# Reading a Nanobody Interface on an Arginine-Rich Target

## The target and its site

The target was an RNase A-like domain-containing protein from Enterobacterales, a domain named for its resemblance to ribonuclease A.

Target sequence: MEHESGGLGHTISRHVGQTPRQLLERLSNPRAPSRASSFMSLRQAELVISEVLSVKKNQLESALKYMNSGERMRLDHRFNAPIGIYIDKGSDVVKKAYAVRLILQARKHGDKIYYIVTAFPVP

The binder was a nanobody, a single antibody domain that reaches its target mainly through three loops, CDR1, CDR2 and CDR3. Residues in both chains are numbered sequentially.

Starting nanobody: QVQLAETGGGLVQPGGARTLSCAASESLSIDTLMGWYRQAPGKPRELVAEITSDGNPNYGDSLKGRFTISRDNAANTVNLQMNNLAPEDTALYYCNAFIYNETKFADYWGQGTQVTVSS

The site was built largely from strands, with flanking loops and one helical residue, Arg26. It was strongly positive: Arg14, Arg26, Arg31, Arg35, Arg72, Arg74, Arg101 and Arg107 all lay within it, beside smaller greasy patches such as Ile103 and Val117. The starting nanobody met it with acids from all three loops and with aromatic residues from CDR3.

Nothing here was measured at the bench: the structures are computed models, and each effect was called from how a structure prediction model scored the interface. Each variant was compared with the template, meaning the best design so far.

## The CDR2 edge and the tip of CDR3

The first variant put threonine in place of Asn58, at the edge of CDR2. The mutation was computed to be unfavorable, and the template stayed as it was. Asn58 had hydrogen-bonded to the target's Gln105 and Arg107, whereas Thr58 only grazed Arg107. Losing those polar contacts probably explains the result.

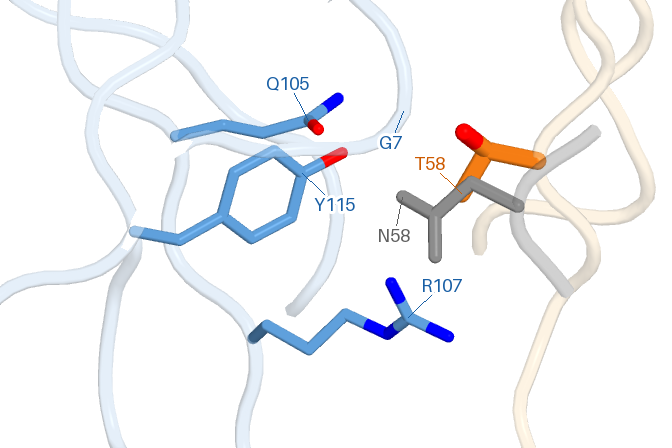
Threonine in place of Asn58, with the old side chain in gray, the new one in orange and the target's Gly7, Gln105, Arg107 and Tyr115 in blue. These views use one predicted model apiece and draw its polar contacts as dashes; the discussion ignores those that don't recur across predictions.

The next variant carried tyrosine in place of Asn101, near the tip of CDR3. Predicted binding was far weaker, so Asn101 was kept. In the template this residue rested against the target's Pro33. With tyrosine, the model could not place the binder with confidence, so the new contacts cannot be read. The much larger side chain may not have fitted there.

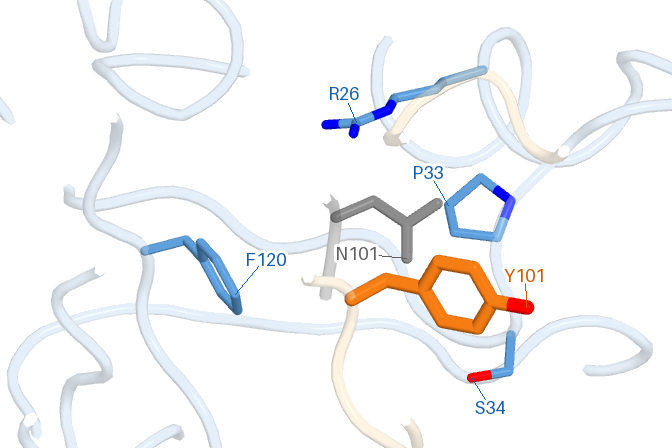
Tyrosine in place of Asn101, shown with the target's Arg26, Pro33, Ser34 and Phe120.

## CDR1 beside the arginines

Attention moved to CDR1, with glutamate in place of Ile30. This mutation was expected to help, and Glu30 entered the template. Both side chains packed against the target's Arg14, but glutamate brought a negative charge to a neighborhood of arginines, which is a likely reason for the gain. Ser29 of the binder also came to rest on Arg31.

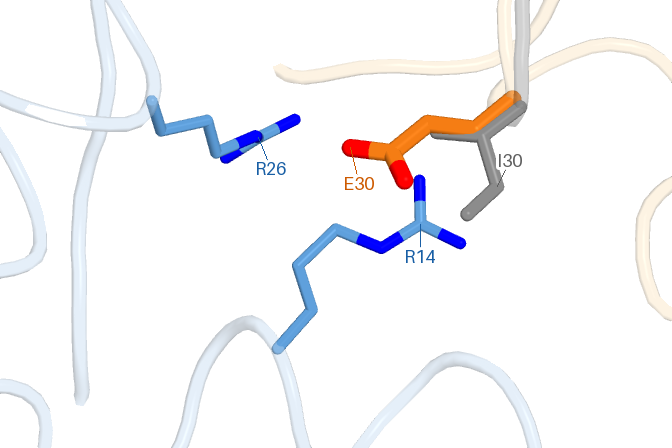
Glutamate in place of Ile30, shown with the target's Arg14 and Arg26.

Two mutations came next: glycine in place of Ser29 in CDR1, and arginine in place of Ser53 in CDR2. Together they were computed to be favorable, and both were carried forward. The contacts do not explain why. Ser29 had packed on the target's Arg31, which Gly29 scarcely reached, and residue 53 had no lasting contact before or after. Neither mutation can be credited alone.

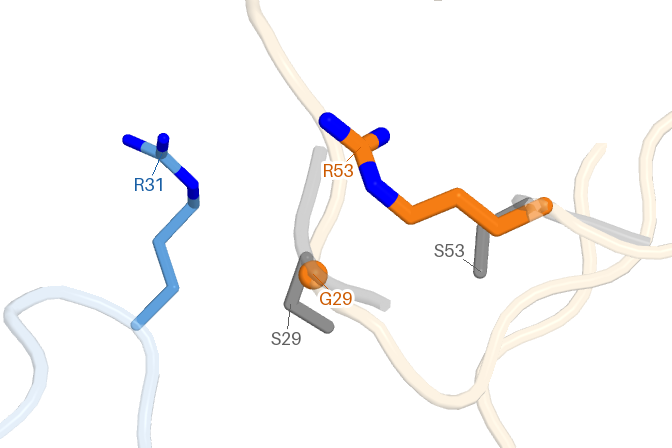
Glycine in place of Ser29 and arginine in place of Ser53, shown with the target's Arg31.

## Inside CDR3, with a partner in CDR1

The following variant had glycine in place of Lys104, in CDR3. Predicted binding was weaker, and the lysine stayed. Neither residue held a lasting contact with the target, so the interface offers no direct explanation. Glycine does make a chain more flexible, which might matter in this loop, but the contacts cannot confirm it.

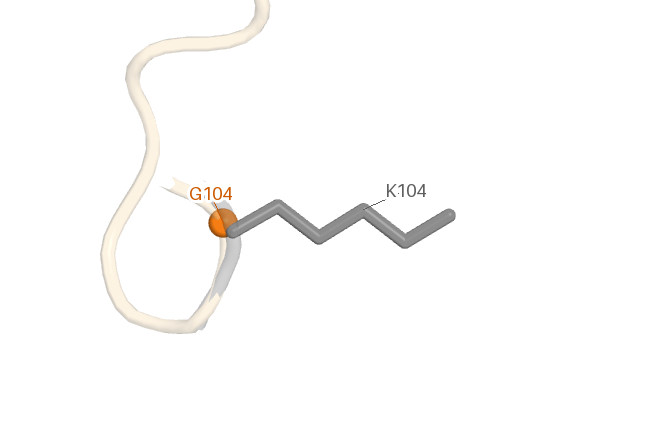
Glycine in place of Lys104, with no target residue close enough to be drawn.

Three mutations were then combined: aspartate in place of Ser27 in CDR1, and leucine in place of Glu102 and phenylalanine in place of Thr103 in CDR3. The set was expected to hurt badly, and the template was unchanged. Glu102 had been a hub, forming a salt bridge with the target's Arg26 and hydrogen bonds to His15 and the backbone of Ser37. Its own backbone had also bonded to Arg35. In the variant the binder settled in a different pose, where Leu102 packed on Gly17 and residues 27 and 103 had no lasting contact. Leucine cannot replace a negative charge, a plausible part of the loss, though the three mutations were not separated.

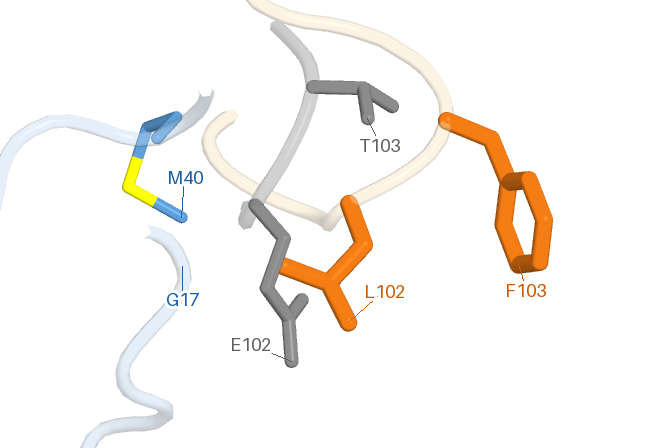
Leucine in place of Glu102 and phenylalanine in place of Thr103, with the old binder laid onto the new pose and the target's Gly17 and Met40 drawn.

Another triple variant placed asparagine at Ser27, glutamate at Asp54 in CDR2 and, again, leucine at Glu102. It too was computed to be strongly unfavorable and was not adopted. The pose shifted once more, with Leu102 on the target's Gly17. Asn27 lacked the hydrogen bond that Ser27 had made to Arg31, and Glu54 found no steady partner. The missing charge at 102 again offers a reasonable explanation, but not an isolated one.

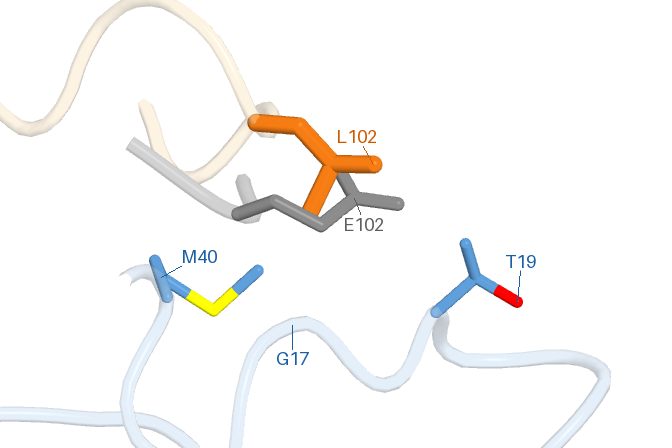
Leucine in place of Glu102, with the old binder laid onto the new pose and the target's Gly17, Thr19 and Met40 drawn.

The next pair was valine in place of Ser27 and leucine in place of Phe98, a CDR3 residue. Predicted binding fell far below that of the template, which was retained. Val27 packed on the target's Arg31 but lost the serine's hydrogen bond. Phe98 had covered both Arg72 and Ile103, while Leu98 kept only Arg72. A backbone bond between the binder's Leu47 and the target's Ser69 also disappeared. Leucine lacks the broad aromatic face of phenylalanine, which may have contributed.

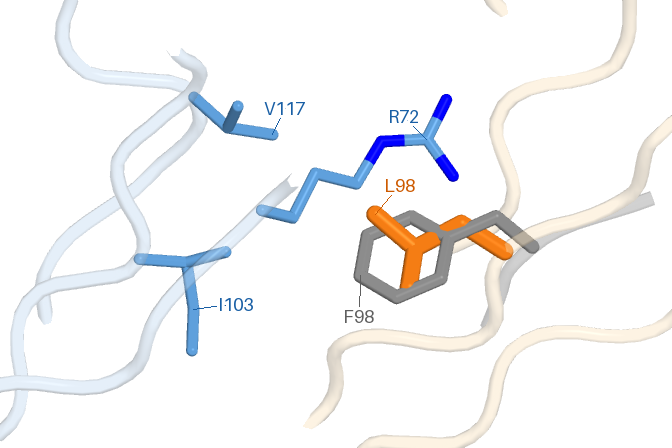
Leucine in place of Phe98, shown with the target's Arg72, Ile103 and Val117.

A single mutation then tested the hub itself, with aspartate in place of Glu102. It was expected to hurt badly, so glutamate remained. The charge was the same, but Asp102 kept only its packing on the target's Arg35 and a new backbone bond to Arg101. The contacts with His15, Arg26 and Ser37 were gone, and Thr103 lost its hold on Ser34. A new salt bridge from the binder's Asp54 to Arg14 did not compensate. Aspartate is shorter, so reach as well as charge probably matters here.

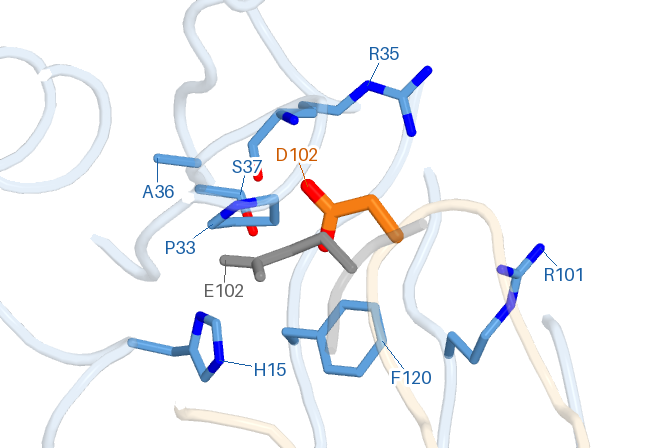
Aspartate in place of Glu102, shown with the target's His15, Pro33, Arg35, Ala36, Ser37, Arg101 and Phe120.

CDR3 next received three mutations at once: leucine in place of Phe98, asparagine in place of Glu102 and leucine in place of Phe105. Predicted binding was far weaker, and none was kept. Phe105 had packed across the target's Arg72, Met73, Arg74 and Ile103. The variant gave no trustworthy placement, so its contacts cannot be compared. Removing two aromatic rings and a negative charge together may have left too little to anchor the loop.

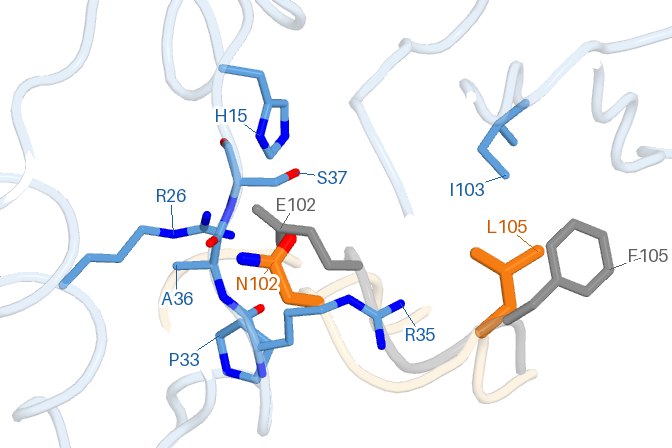
Asparagine in place of Glu102 and leucine in place of Phe105, laid onto the earlier design's pose, with the target's His15, Arg26, Pro33, Arg35, Ala36, Ser37 and Ile103 drawn.

## CDR1 and the acid in CDR2

Another variant joined glutamine in place of Asp31 and glutamate in place of Leu33, both in CDR1, with valine in place of Phe98. The combination was computed to be strongly unfavorable, and the template stood. Asp31 had formed salt bridges with the target's Arg14 and Arg26, while Gln31 only packed on Arg14. Glu33 gained a salt bridge with Arg72, but Val98 lost Ile103. The new charge pair apparently could not offset the other losses, which cannot be divided among the mutations.

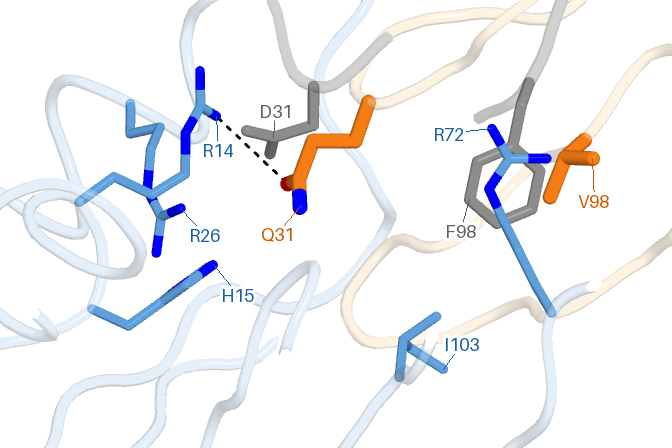
Glutamine in place of Asp31 and valine in place of Phe98, shown with the target's Arg14, His15, Arg26, Arg72 and Ile103.

Asparagine in place of Thr32, also in CDR1, left predicted binding about the same, and the template was not changed. Neither residue touched the target steadily. Around them, Glu30 gained contacts with the target's Arg26 and Arg31, while Asp31 lost its salt bridge with Arg26 and Asn58 its bond to Gln105. These gains and losses may roughly have balanced.

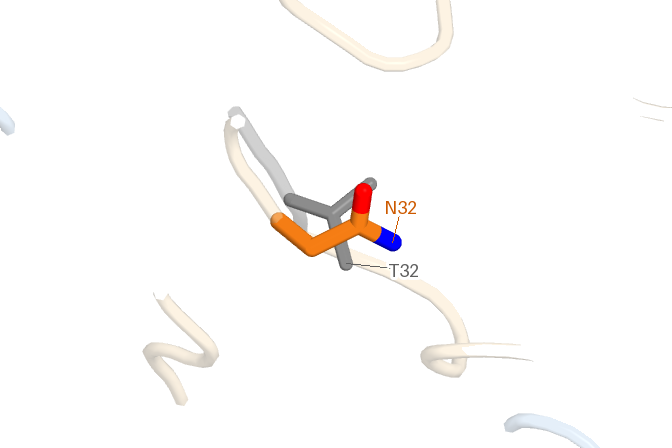
Asparagine in place of Thr32, with no target residue close enough to be drawn.

Phenylalanine in place of Leu33 was then paired with serine in place of Glu50, in CDR2. Predicted binding was far weaker, and both original residues stayed. Glu50 had paired with the target's Arg72 and hydrogen-bonded to Gln105, but Ser50 barely met Gln105 and Tyr115. Phe33 did pack on Val117. Serine carries no charge for Arg72, a likely contributor, although the pair was not tested separately.

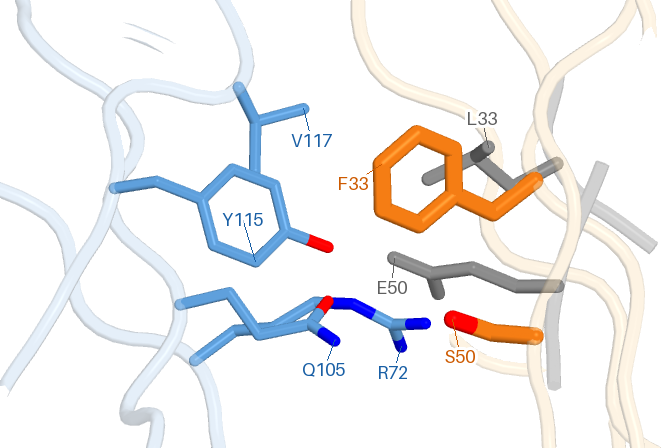
Phenylalanine in place of Leu33 and serine in place of Glu50, shown with the target's Arg72, Gln105, Tyr115 and Val117.

## CDR2 and CDR3 against the strands

Three mutations followed: aspartate in place of Glu26 in CDR1, serine in place of Asn58 in CDR2 and valine in place of Ile99 in CDR3. As a set they were expected to help, and all three joined the template. Ser58 kept the hydrogen bond to the target's Arg107 but not the one to Gln105, and residues 26 and 99 had no steady contact. Leu47 newly packed on Gly70 and Arg107, while Asp61 lost its salt bridge with Arg107. This mixed picture does not show which mutation mattered.

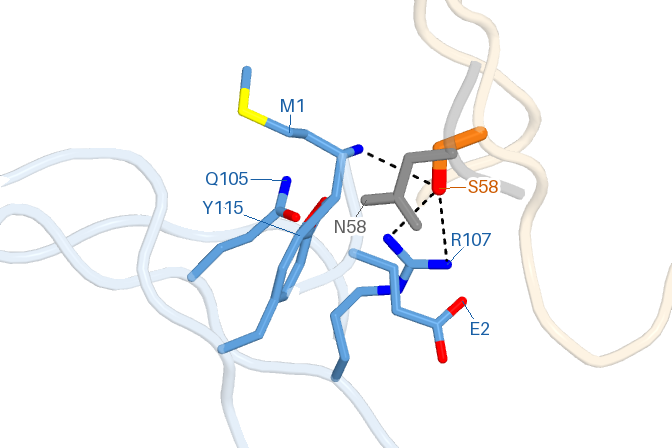
Serine in place of Asn58, shown with the target's Met1, Glu2, Gln105, Arg107 and Tyr115.

Phe98 was next replaced on its own, by isoleucine. The mutation was computed to be strongly unfavorable, and phenylalanine was retained. Ile98 still packed on the target's Arg72 but no longer on Ile103, and nearby Phe105 lost its packing on Arg72 and Met73. Isoleucine is greasy but not aromatic, which suggests that the ring itself matters.

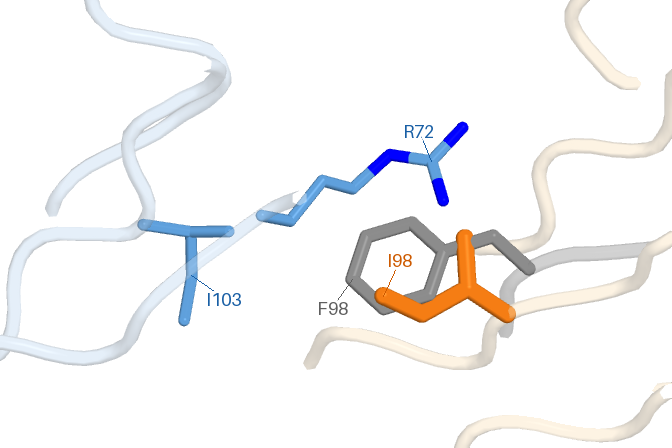
Isoleucine in place of Phe98, shown with the target's Arg72 and Ile103.

The next variant combined threonine in place of Arg53, isoleucine in place of Ser58 and glutamate in place of Phe105. Predicted binding was weaker, and the template kept its residues. Thr53 no longer placed a positive charge near the target's Arg31. Ile58 packed on Tyr115 but gave up the bond to Arg107, and Glu105 exchanged broad packing for a salt bridge with Arg74. That new charge pair evidently did not make up for the set's losses, whose individual shares are unknown.

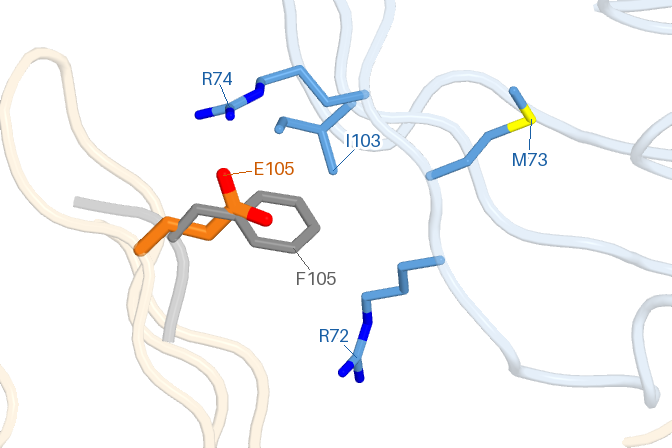
Glutamate in place of Phe105, shown with the target's Arg72, Met73, Arg74 and Ile103.

Leucine in place of Tyr100, in CDR3, was also expected to hurt, and tyrosine stayed. Tyr100 had packed on the target's Ile103, Val117 and Thr118, whereas Leu100 lost Val117. Phe105 also let go of Arg74. The smaller, non-aromatic side chain probably covered the strands less well.

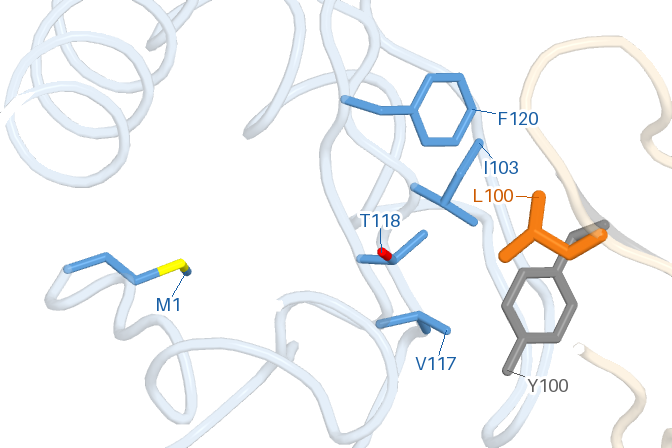
Leucine in place of Tyr100, shown with the target's Met1, Ile103, Val117, Thr118 and Phe120.

## The final design

The best design was therefore the template that already held Asp26, Gly29, Glu30, Arg53, Ser58 and Val99. Its predicted binding was far stronger than that of the starting nanobody, and its modelled interface was confident.

Final nanobody: QVQLAETGGGLVQPGGARTLSCAASDSLGEDTLMGWYRQAPGKPRELVAEITRDGNPSYGDSLKGRFTISRDNAANTVNLQMNNLAPEDTALYYCNAFVYNETKFADYWGQGTQVTVSS

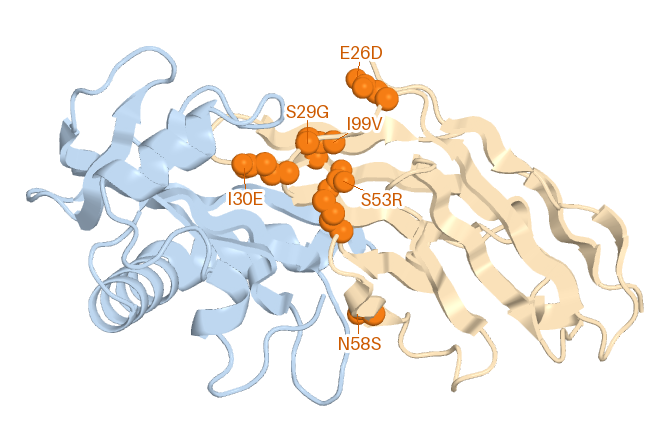
The whole final complex, with the target in pale blue, the binder in pale orange and the side chains that differ from the start as orange spheres.

## What this target wants from a binder

The predictions favor acids placed to meet the target's arginines. Glu102 is the clearest case: aspartate alone was far worse, and leucine and asparagine failed within combinations, so both charge and length appear to count. Glu30 was the one single mutation that improved the template. Glu50 and Asp31 probably deserve keeping too, although each was replaced only alongside other changes.

Aromatic side chains suit the strands. Phe98 should stay: isoleucine alone was far worse, and variants with leucine or valine there fared no better. Tyr100 was preferred to leucine. Phe105 packs widely, but its replacements were never tested alone. At Asn101, the predictions warn against tyrosine.

At position 58, a small polar residue that keeps its hydrogen bond to Arg107 looks best. Serine did so within a favorable set, while threonine lost the bond and was worse. Ser27 is best left alone for now, since every replacement came with other mutations in a much weaker variant.

Not every useful position touches the target. Lys104 was preferred to glycine without a visible contact, and the gain from Gly29 with Arg53 remains unexplained. The main things to avoid are removing or shortening the acid at 102, trading the ring at 98 for an aliphatic side chain, and assuming that one new salt bridge will repay several lost contacts.